Side-chain changes in an antibody Fv modelled against centromere protein X

The target was centromere protein X from Ursus, in a sequence that may represent only one domain of the protein: MEETGGGFRKDLVSKLLQLHFTDGKTKVSGDALWLMAELLTIFVVETAVRSIRQAQAEDLALVDVDQLEKVLPQLLLDF

The site was largely helical. It comprised hydrophobic and charged residues between Trp34 and Arg53, together with the stretch from Gln74 to the C-terminal Phe79.

The starting binder was an antibody Fv: VH: QVQLQQSGPELVKPGASVKISCKASGYNFLLSHISWVKQRPGEGPEWIGRINTLLSIVSSTGKFKDKATLTADKSSNTAYIHLSSLTSEDSAVYFCARRPFFGPRDYWGQGTTLTVSS VL: DIQMTQSPASLSASVGEAVTITCRLSENVDDYLAWYQQKQGKSPQLLVYRASSLLEGVPSRFSGSGSGTQFSLKINSLQPEDFGTYYCQHTSGLPRTFGGGTKLEIK

In silico complex, binder last:
Amino acid sequence: MEETGGGFRKDLVSKLLQLHFTDGKTKVSGDALWLMAELLTIFVVETAVRSIRQAQAEDLALVDVDQLEKVLPQLLLDF
Amino acid sequence: QVQLQQSGPELVKPGASVKISCKASGYNFLLSHISWVKQRPGEGPEWIGRINTLLSIVSSTGKFKDKATLTADKSSNTAYIHLSSLTSEDSAVYFCARRPFFGPRDYWGQGTTLTVSS
Amino acid sequence: DIQMTQSPASLSASVGEAVTITCRLSENVDDYLAWYQQKQGKSPQLLVYRASSLLEGVPSRFSGSGSGTQFSLKINSLQPEDFGTYYCQHTSGLPRTFGGGTKLEIK
């Protein structure tokens, strides 16, 4: 079983969600966890890909906050 | 393998309505848009609109806003386009296409021919 | 809506020749432009996205270039399977309009 493909582990997502539950009865289904983990993965990966492309277009070797600020508006529009 | 299977050809009279289906398989239906494209014979494709199948948010070209209604049924992995008040100008092939939210690779249905004739 | 003008509208060429198709837009779309190929009776098929990125599986004789409001698709050393109609489409915003097309025919 390989996790090096770059994704959010469902147990991590589950733990993060449970930290914010104040109700001891609320649960999250496996399907919901999978969907949340997948959405986080596609957003993070695409942000990285666009930020790298942006930095290269600026002849920069570093992706900084400026590169993120330039790519995020279009990324959100594409969602 | 991603597949989009559209409903069969339609022959309808002017003034009627039609609903064309696009059944998706081979991917998570909720992680993409479904777009609809009209193409009249001898003409280029014309983008009608898209639906975000997770959020049910629809965006349409203005000229189609009162002509086409886009919906999706998450339980059957099927997107629909409902075309109303049909005229001969609505006669065309209608395609659905799936695109991941951010990825480039789209997959197209086989097309549905709509003929509006008196 | 962004107006999109393709040229030429039609083009005849022989196998082995190189051709260039252009797309001009009324507004800056940065590099958010795609190129499609369509065979008669078939759905459009994506060739190029983000102006110059070839979709996996597309032959390297296809290349896209440009940014802003002017873009080109070049096909080097035409093959028999390359004849058909080519469309540009912007993906910068909504609606995602298509160009009017360029029909590429065998000479």
């Amino acid at each position: 079983m390989e996790e090096t493909g770059g994704g959010f582990r469902k147990d991590l997502v589950s733990k993060l969600l449970q930290l914010h539950f104040t109700d001891g009865k609320t649960k999250v289904s496996g399907d919901a966890l999978w969907l949340m983990a997948e959405l986080l993965t596609i957003f993070v990966v695409e942000t990285a890909v666009r930020s790298i492309r942006q930095a290269q277009a600026e002849d920069l070797a570093l992706v900084d906050v400026d590169q993120l600020e330039k790519v995020l508006p279009q990324l959100l529009l594409d969602f | 393998q991603v597949q989009l299977q559209q409903s069969g050809p339609e022959l309808v009279k002017p003034g009627a309505s039609v609903k064309i289906s696009c059944k998706a398989s081979g991917y998570n239906f909720l992680l993409s848009h479904i777009s609809w494209v009209k193409q009249r014979p001898g003409e280029g494709p014309e983008w009608i609109g898209r639906i975000n199948t997770l959020l049910s948010i629809v965006s349409s070209t203005g000229k189609f806003k009162d002509k086409a209604t886009l919906t999706a049924d998450k339980s059957s992995n099927t997107a629909y386009i409902h075309l109303s008040s049909l005229t001969s100008e609505d006669s065309a092939v209608y395609f659905c296409a799936r695109r991941p939210f951010f990825g480039p690779r789209d997959y197209w249905g086989q097309g549905t021919t709509l003929t509006v004739s008196s | 809506d962004i107006q999109m003008t393709q040229s030429p509208a039609s083009l005849s060429a022989s196998v082995g020749e190189a051709v260039t198709i252009t797309c001009r837009l009324s507004e800056n779309v940065d590099d958010y432009l795609a190129w499609y190929q369509q065979k008669q009776g078939k759905s459009p098929q994506l060739l190029v996205y983000r102006a110059s990125s070839l979709l996996e599986g597309v032959p390297s004789r296809f290349s896209g270039s440009g940014s802003g409001t002017q873009f080109s698709l070049k096909i080097n050393s035409l093959q028999p399977e390359d004849f058909g109609t080519y469309y540009c489409q912007h993906t910068s915003g909504l609606p995602r309009t298509f160009g009017g097309g360029t029909k590429l025919e065998i000479k």

Binder residues carry the prefix H: or L: for the heavy or light chain and are numbered sequentially along each; target residues have no prefix. All structures and binding outcomes described here were computed, not measured.

1. For this binder, H:Leu31Pro + H:Leu54Ile + H:Phe101His + L:Arg50Ser was predicted to hinder binding severely. H:Leu31 had rested against Trp34, Leu35, Glu38 and Leu39, H:Leu54 against Leu39, and H:Phe101 against Ile42 and Phe79, while L:Arg50 had engaged Arg53. The variant could not be placed reliably on the target. Disturbing several hydrophobic contacts at once may have been responsible, but no single change could be blamed.

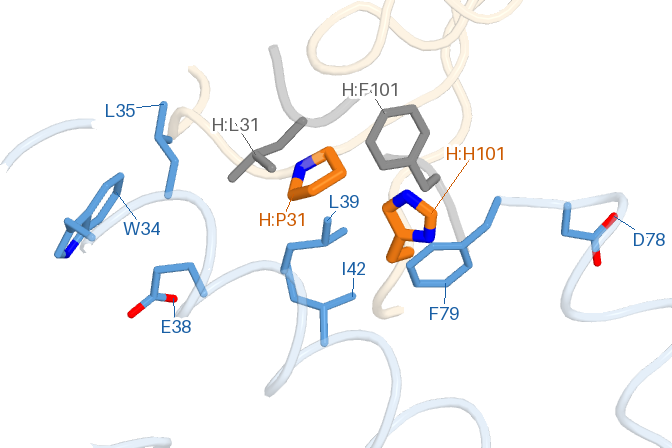
H:Leu31Pro and H:Phe101His are shown with target Trp34, Leu35, Glu38, Leu39, Ile42 and Phe79, with old side chains gray, new ones orange and target residues blue. In every panel, a dashed line is a polar contact in that particular model; some don't hold up in repeat predictions, and the text doesn't count them.

2. The L:Ser52Leu variant was set against the best design so far, still the starting Fv, and its modelled binding was indistinguishable. The serine in CDR-L2 had only grazed Arg53, and the leucine made no lasting contact, so little appeared to be at stake.

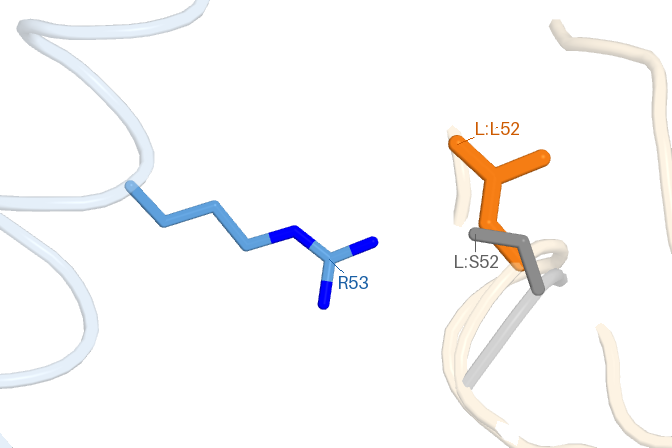
L:Ser52Leu is shown with target Arg53.

3. Relative to the best design so far, L:Pro95Val was predicted to bind better, and it was carried forward. Neither residue held a contact with the target, but the surroundings shifted. L:Leu94 now packed against Leu77, L:Tyr32 hydrogen-bonded to Arg50, and L:Gly93 took over a backbone hydrogen bond to Gln74 from L:Ser92. Proline restricts the backbone, so its removal may have let CDR-L3 settle more favorably.

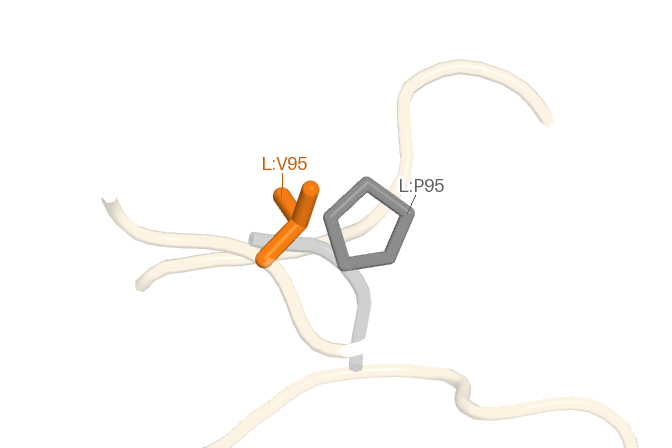
L:Pro95Val is shown, with no target residue close enough to be drawn.

4. L:Leu94Ala was predicted to be binding-neutral and was set aside. The shorter side chain no longer reached Leu77, and the bond from L:Tyr32 to Arg50 disappeared, while L:Thr91 gained a backbone hydrogen bond to Gln74. The two lost contacts were apparently dispensable or compensated.

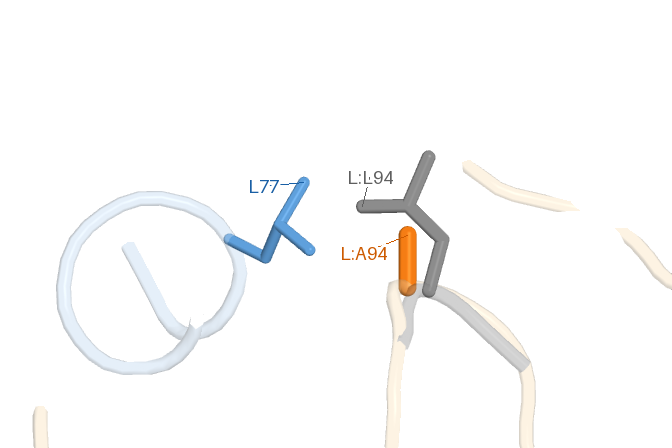
L:Leu94Ala is shown with target Leu77.

5. When H:Ser56Gly was compared with the best design so far, its computed binding was about equal. Neither serine nor glycine at this CDR-H2 position engaged the target, and the added flexibility brought no evident benefit.

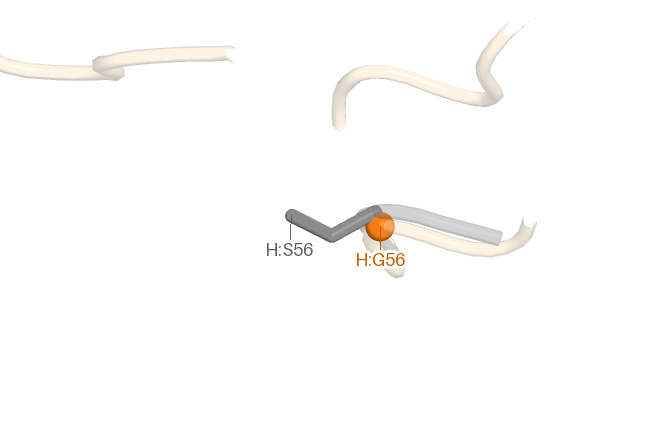
H:Ser56Gly is shown, with no target residue within drawing range.

6. H:Asn28Gln + L:Asp31Thr + L:Leu55Ala + L:Leu94Ala was expected to bind far worse than the best design so far. H:Gln28 still lay against Trp34, L:Ala94 only brushed Leu77, and L:55 remained out of contact. Neutral threonine, however, could not keep the salt bridge from L:Asp31 to Arg53. Packing by H:Leu55 on Phe79 and by H:Phe102 on Phe43 was also lost, and new contacts, including a salt bridge from L:Arg50 to Glu46, did not compensate. The missing aspartate was a plausible cause, although it was not tested alone.

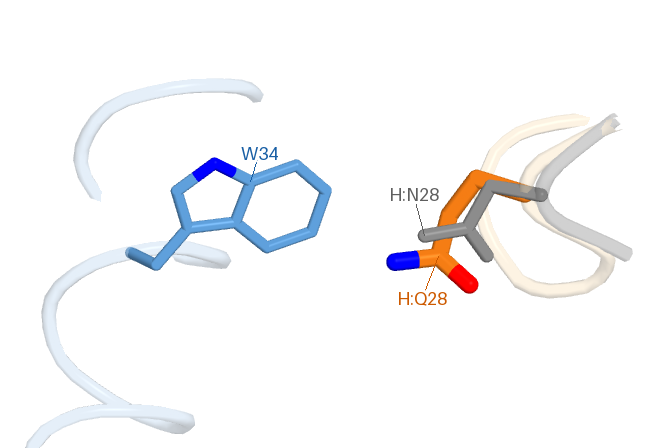
H:Asn28Gln is shown with target Trp34.

7. H:Leu31Val + H:His33Tyr + L:Tyr32Phe + L:Ser92Ile was predicted to hinder binding greatly. H:Leu31 had packed against Trp34 and Glu38, and H:His33 had both touched Phe79 and hydrogen-bonded to its backbone. L:Tyr32 had contacted Arg50 and Gln74, and L:Ser92 had skimmed Gln74. No dependable binding mode emerged, so a shortened leucine or crowding near Phe79 remained only possible explanations.

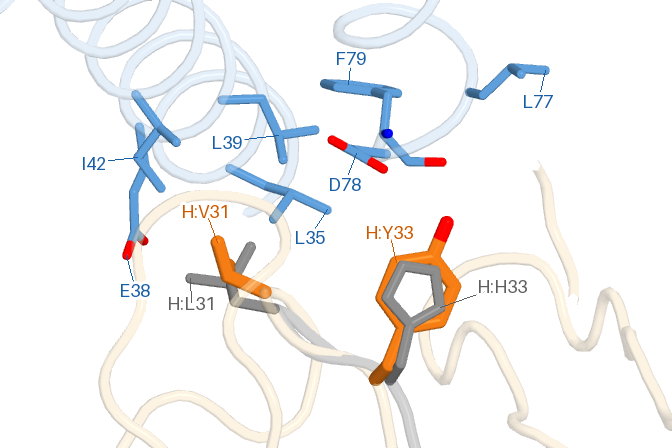
H:Leu31Val and H:His33Tyr are shown with target residues including Leu35, Glu38, Leu39 and Phe79.

8. Set against the best design so far, H:Gly103Ser showed much the same modelled binding and was not retained. This CDR-H3 position adjoined the deeply engaged H:Phe102 but made no steady contact before or after, and it seemed to have room for a small side chain.

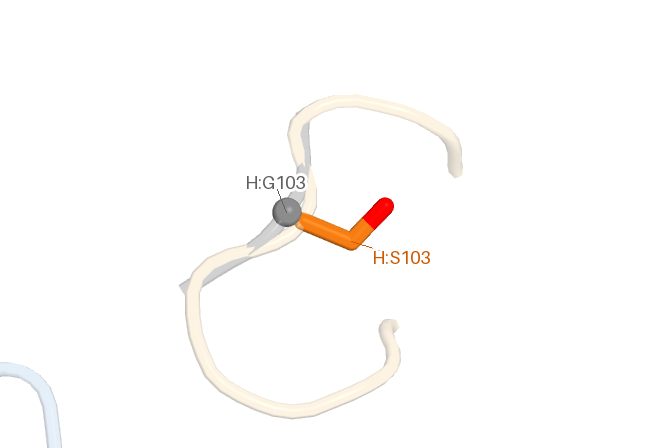
H:Gly103Ser is shown, with no target residue near enough to appear.

9. H:Leu31Arg was predicted to bind far worse than the best design so far. The leucine in CDR-H1 had packed against Trp34 and Glu38, whereas with arginine the Fv found no reliable position. Although Glu38 offered an opposite charge, this patch, flanked by Leu35 and Leu39, probably suited a compact hydrophobic group better than a long, charged one.

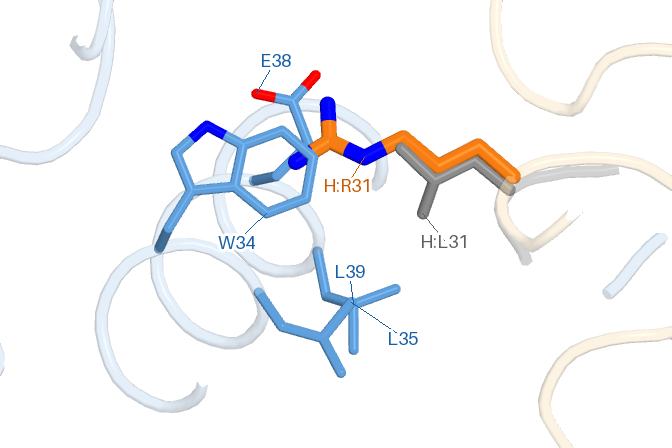
H:Leu31Arg, laid onto the earlier design's pose, is shown with target Trp34, Leu35, Glu38 and Leu39.

10. H:Leu31Glu + H:Leu54Gly + L:Tyr32Phe + L:Ser92Gly was computed to hinder binding severely. Again the complex could not be modelled with confidence. Glutamate would have brought a like charge toward Glu38, glycine at H:54 removed the side chain that had met Leu39, and phenylalanine lacked the hydroxyl of L:Tyr32. Their effects could not be separated from each other or from the change at L:92.

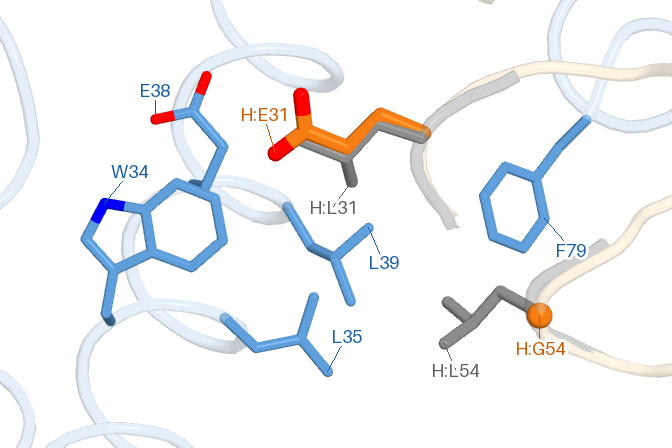
H:Leu31Glu and H:Leu54Gly, laid onto the earlier design's pose, are shown with target Trp34, Leu35, Glu38, Leu39 and Phe79.

11. The L:Tyr32Thr variant had predicted binding inferior to that of the best design so far. Threonine kept neither the tyrosine's hydrogen bond to Arg50 nor its packing on Gln74. Nearby, L:Asp31 lost its salt bridge to Arg53 and L:Arg50 lost its backbone hydrogen bond to that residue. The ring therefore seemed to help hold this part of the light chain in place.

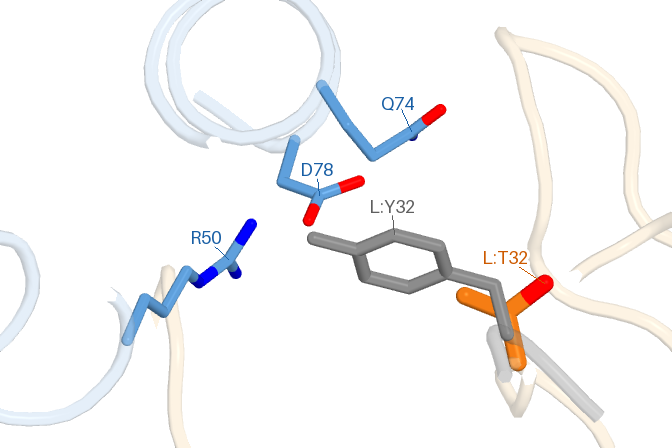
L:Tyr32Thr is shown with target Arg50, Gln74 and Asp78.

12. Relative to the best design so far, H:Asn52His + L:Ser52Gln + L:Ser53Gly + L:Ser92Thr was expected to bind much worse. The histidine lost the asparagine's hydrogen bond to the Phe79 backbone, H:His33 let go of Phe79, and H:Leu54 left Leu39. L:Gln52 made no steady contact, and L:Gly53 lost the serine's hydrogen bond to Arg53. A new bond from L:Thr92 to Gln74 did not offset these losses, among which the loosened hold on the C-terminus may have mattered most.

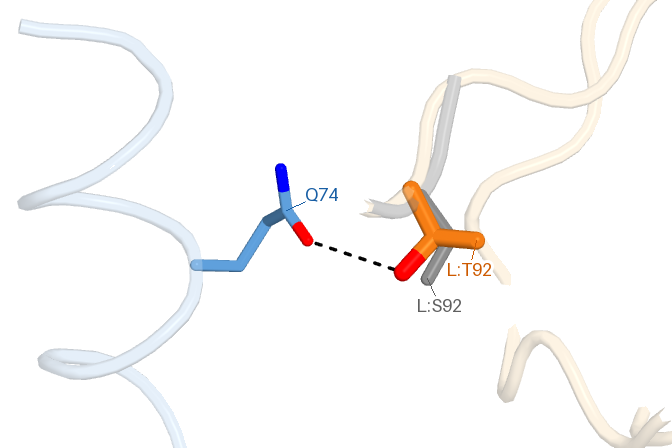
L:Ser92Thr is shown with target Gln74.

13. H:Arg50Lys + L:Tyr32Glu + L:Ser52Gly + L:Ser92Phe was predicted to hinder binding heavily. Lysine did not reproduce the hydrogen bond from H:Arg50 to the Leu77 backbone. L:Glu32 still packed on Gln74 but placed a negative charge near Asp78, and both L:Asp31 and L:Arg50 lost their bonds to Arg53. Positions L:52 and L:92 had little contact before or after. Charge repulsion and the lost polar contacts could each have contributed.

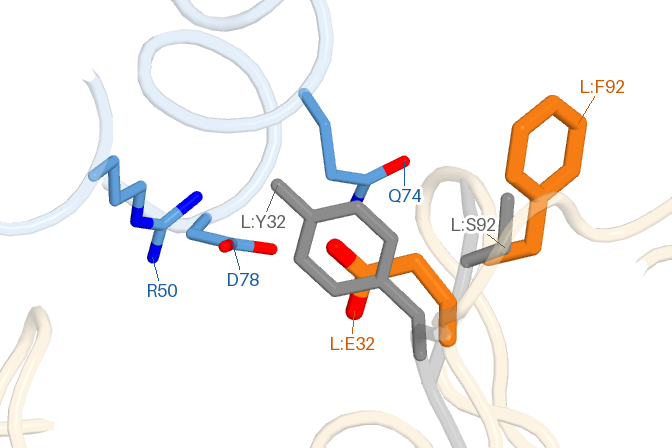
L:Tyr32Glu and L:Ser92Phe are shown with target Arg50, Gln74 and Asp78.

14. Compared with the best design so far, L:Tyr32Lys had inferior modelled binding. Lysine preserved the packing on Gln74 but not the bond to Arg50, and the same neighboring bonds to Arg53 disappeared as with threonine and glutamate. Since small, acidic and basic replacements shared this loss, the aromatic ring probably mattered more than charge.

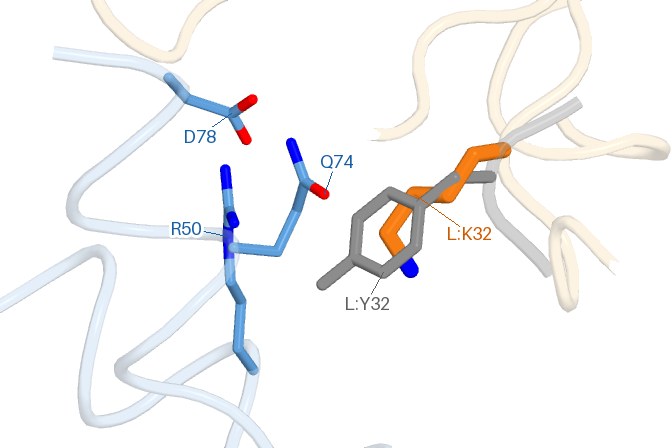
L:Tyr32Lys is shown with target Arg50, Gln74 and Asp78.

15. H:Thr53Val + H:Ile57Lys + H:Gly103Ser + L:Leu94Ala was predicted to bind better than the best design so far, and it was adopted. Where isoleucine had made no contact, H:Lys57 hydrogen-bonded to the backbone of Phe79, whose terminal carboxylate would suit a positive partner. H:Val53 and H:Ser103 stayed clear of the target, L:Ala94 only grazed Leu77, H:Leu54 gained packing on Leu35, and L:Tyr32 lost its bond to Arg50. The H:103 and L:94 changes had each been neutral alone, which suggested a role for the CDR-H2 pair, but neither member was isolated.

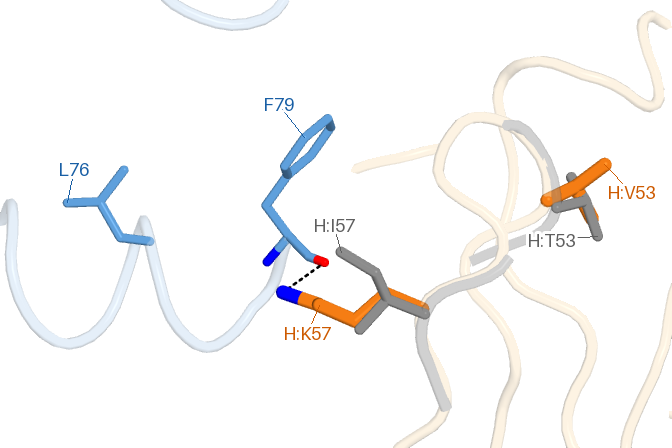
H:Ile57Lys and H:Thr53Val are shown with target Leu76 and Phe79.

Variant 15 was the best design overall, carrying H:Thr53Val + H:Ile57Lys + H:Gly103Ser + L:Leu94Ala + L:Pro95Val. Its predicted binding was far better than that of the starting Fv, and its interface was modelled with moderate confidence.

Its sequence was: VH: QVQLQQSGPELVKPGASVKISCKASGYNFLLSHISWVKQRPGEGPEWIGRINVLLSKVSSTGKFKDKATLTADKSSNTAYIHLSSLTSEDSAVYFCARRPFFSPRDYWGQGTTLTVSS VL: DIQMTQSPASLSASVGEAVTITCRLSENVDDYLAWYQQKQGKSPQLLVYRASSLLEGVPSRFSGSGSGTQFSLKINSLQPEDFGTYYCQHTSGAVRTFGGGTKLEIK

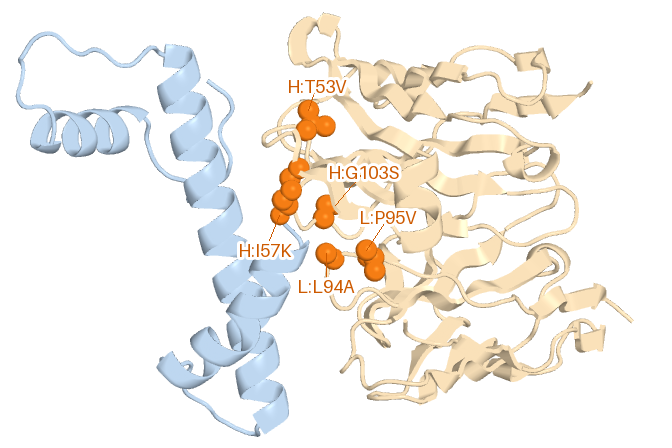
The whole final complex is shown with the target pale blue, the binder pale orange and the side chains that differ from the start as orange spheres.

Taken together, the predictions favored hydrophobic packing framed by polar contacts. Leucines at H:30, H:31 and H:54 covered the patch from Trp34 to Leu39, and H:Phe102 lay against Ile42, Phe43, Glu46, Leu75, Asp78 and Phe79. The terminal Phe79 was met by H:Leu55 and H:Phe101 and by hydrogen-bonding side chains at H:33, H:52 and H:57, while H:Arg50 bound the Leu77 backbone. In the light chain, the preferred design kept acidic L:Asp31 and polar L:Ser53 at Arg53, basic L:Arg96 at Asp78 and aromatic L:Tyr32 at Gln74, with valine rather than proline at L:95. Many of these roles rested on modelled contacts or combined changes alone. The clearest things to avoid were arginine at H:31, where every variant replacing the leucine fared badly, and non-aromatic residues at L:32.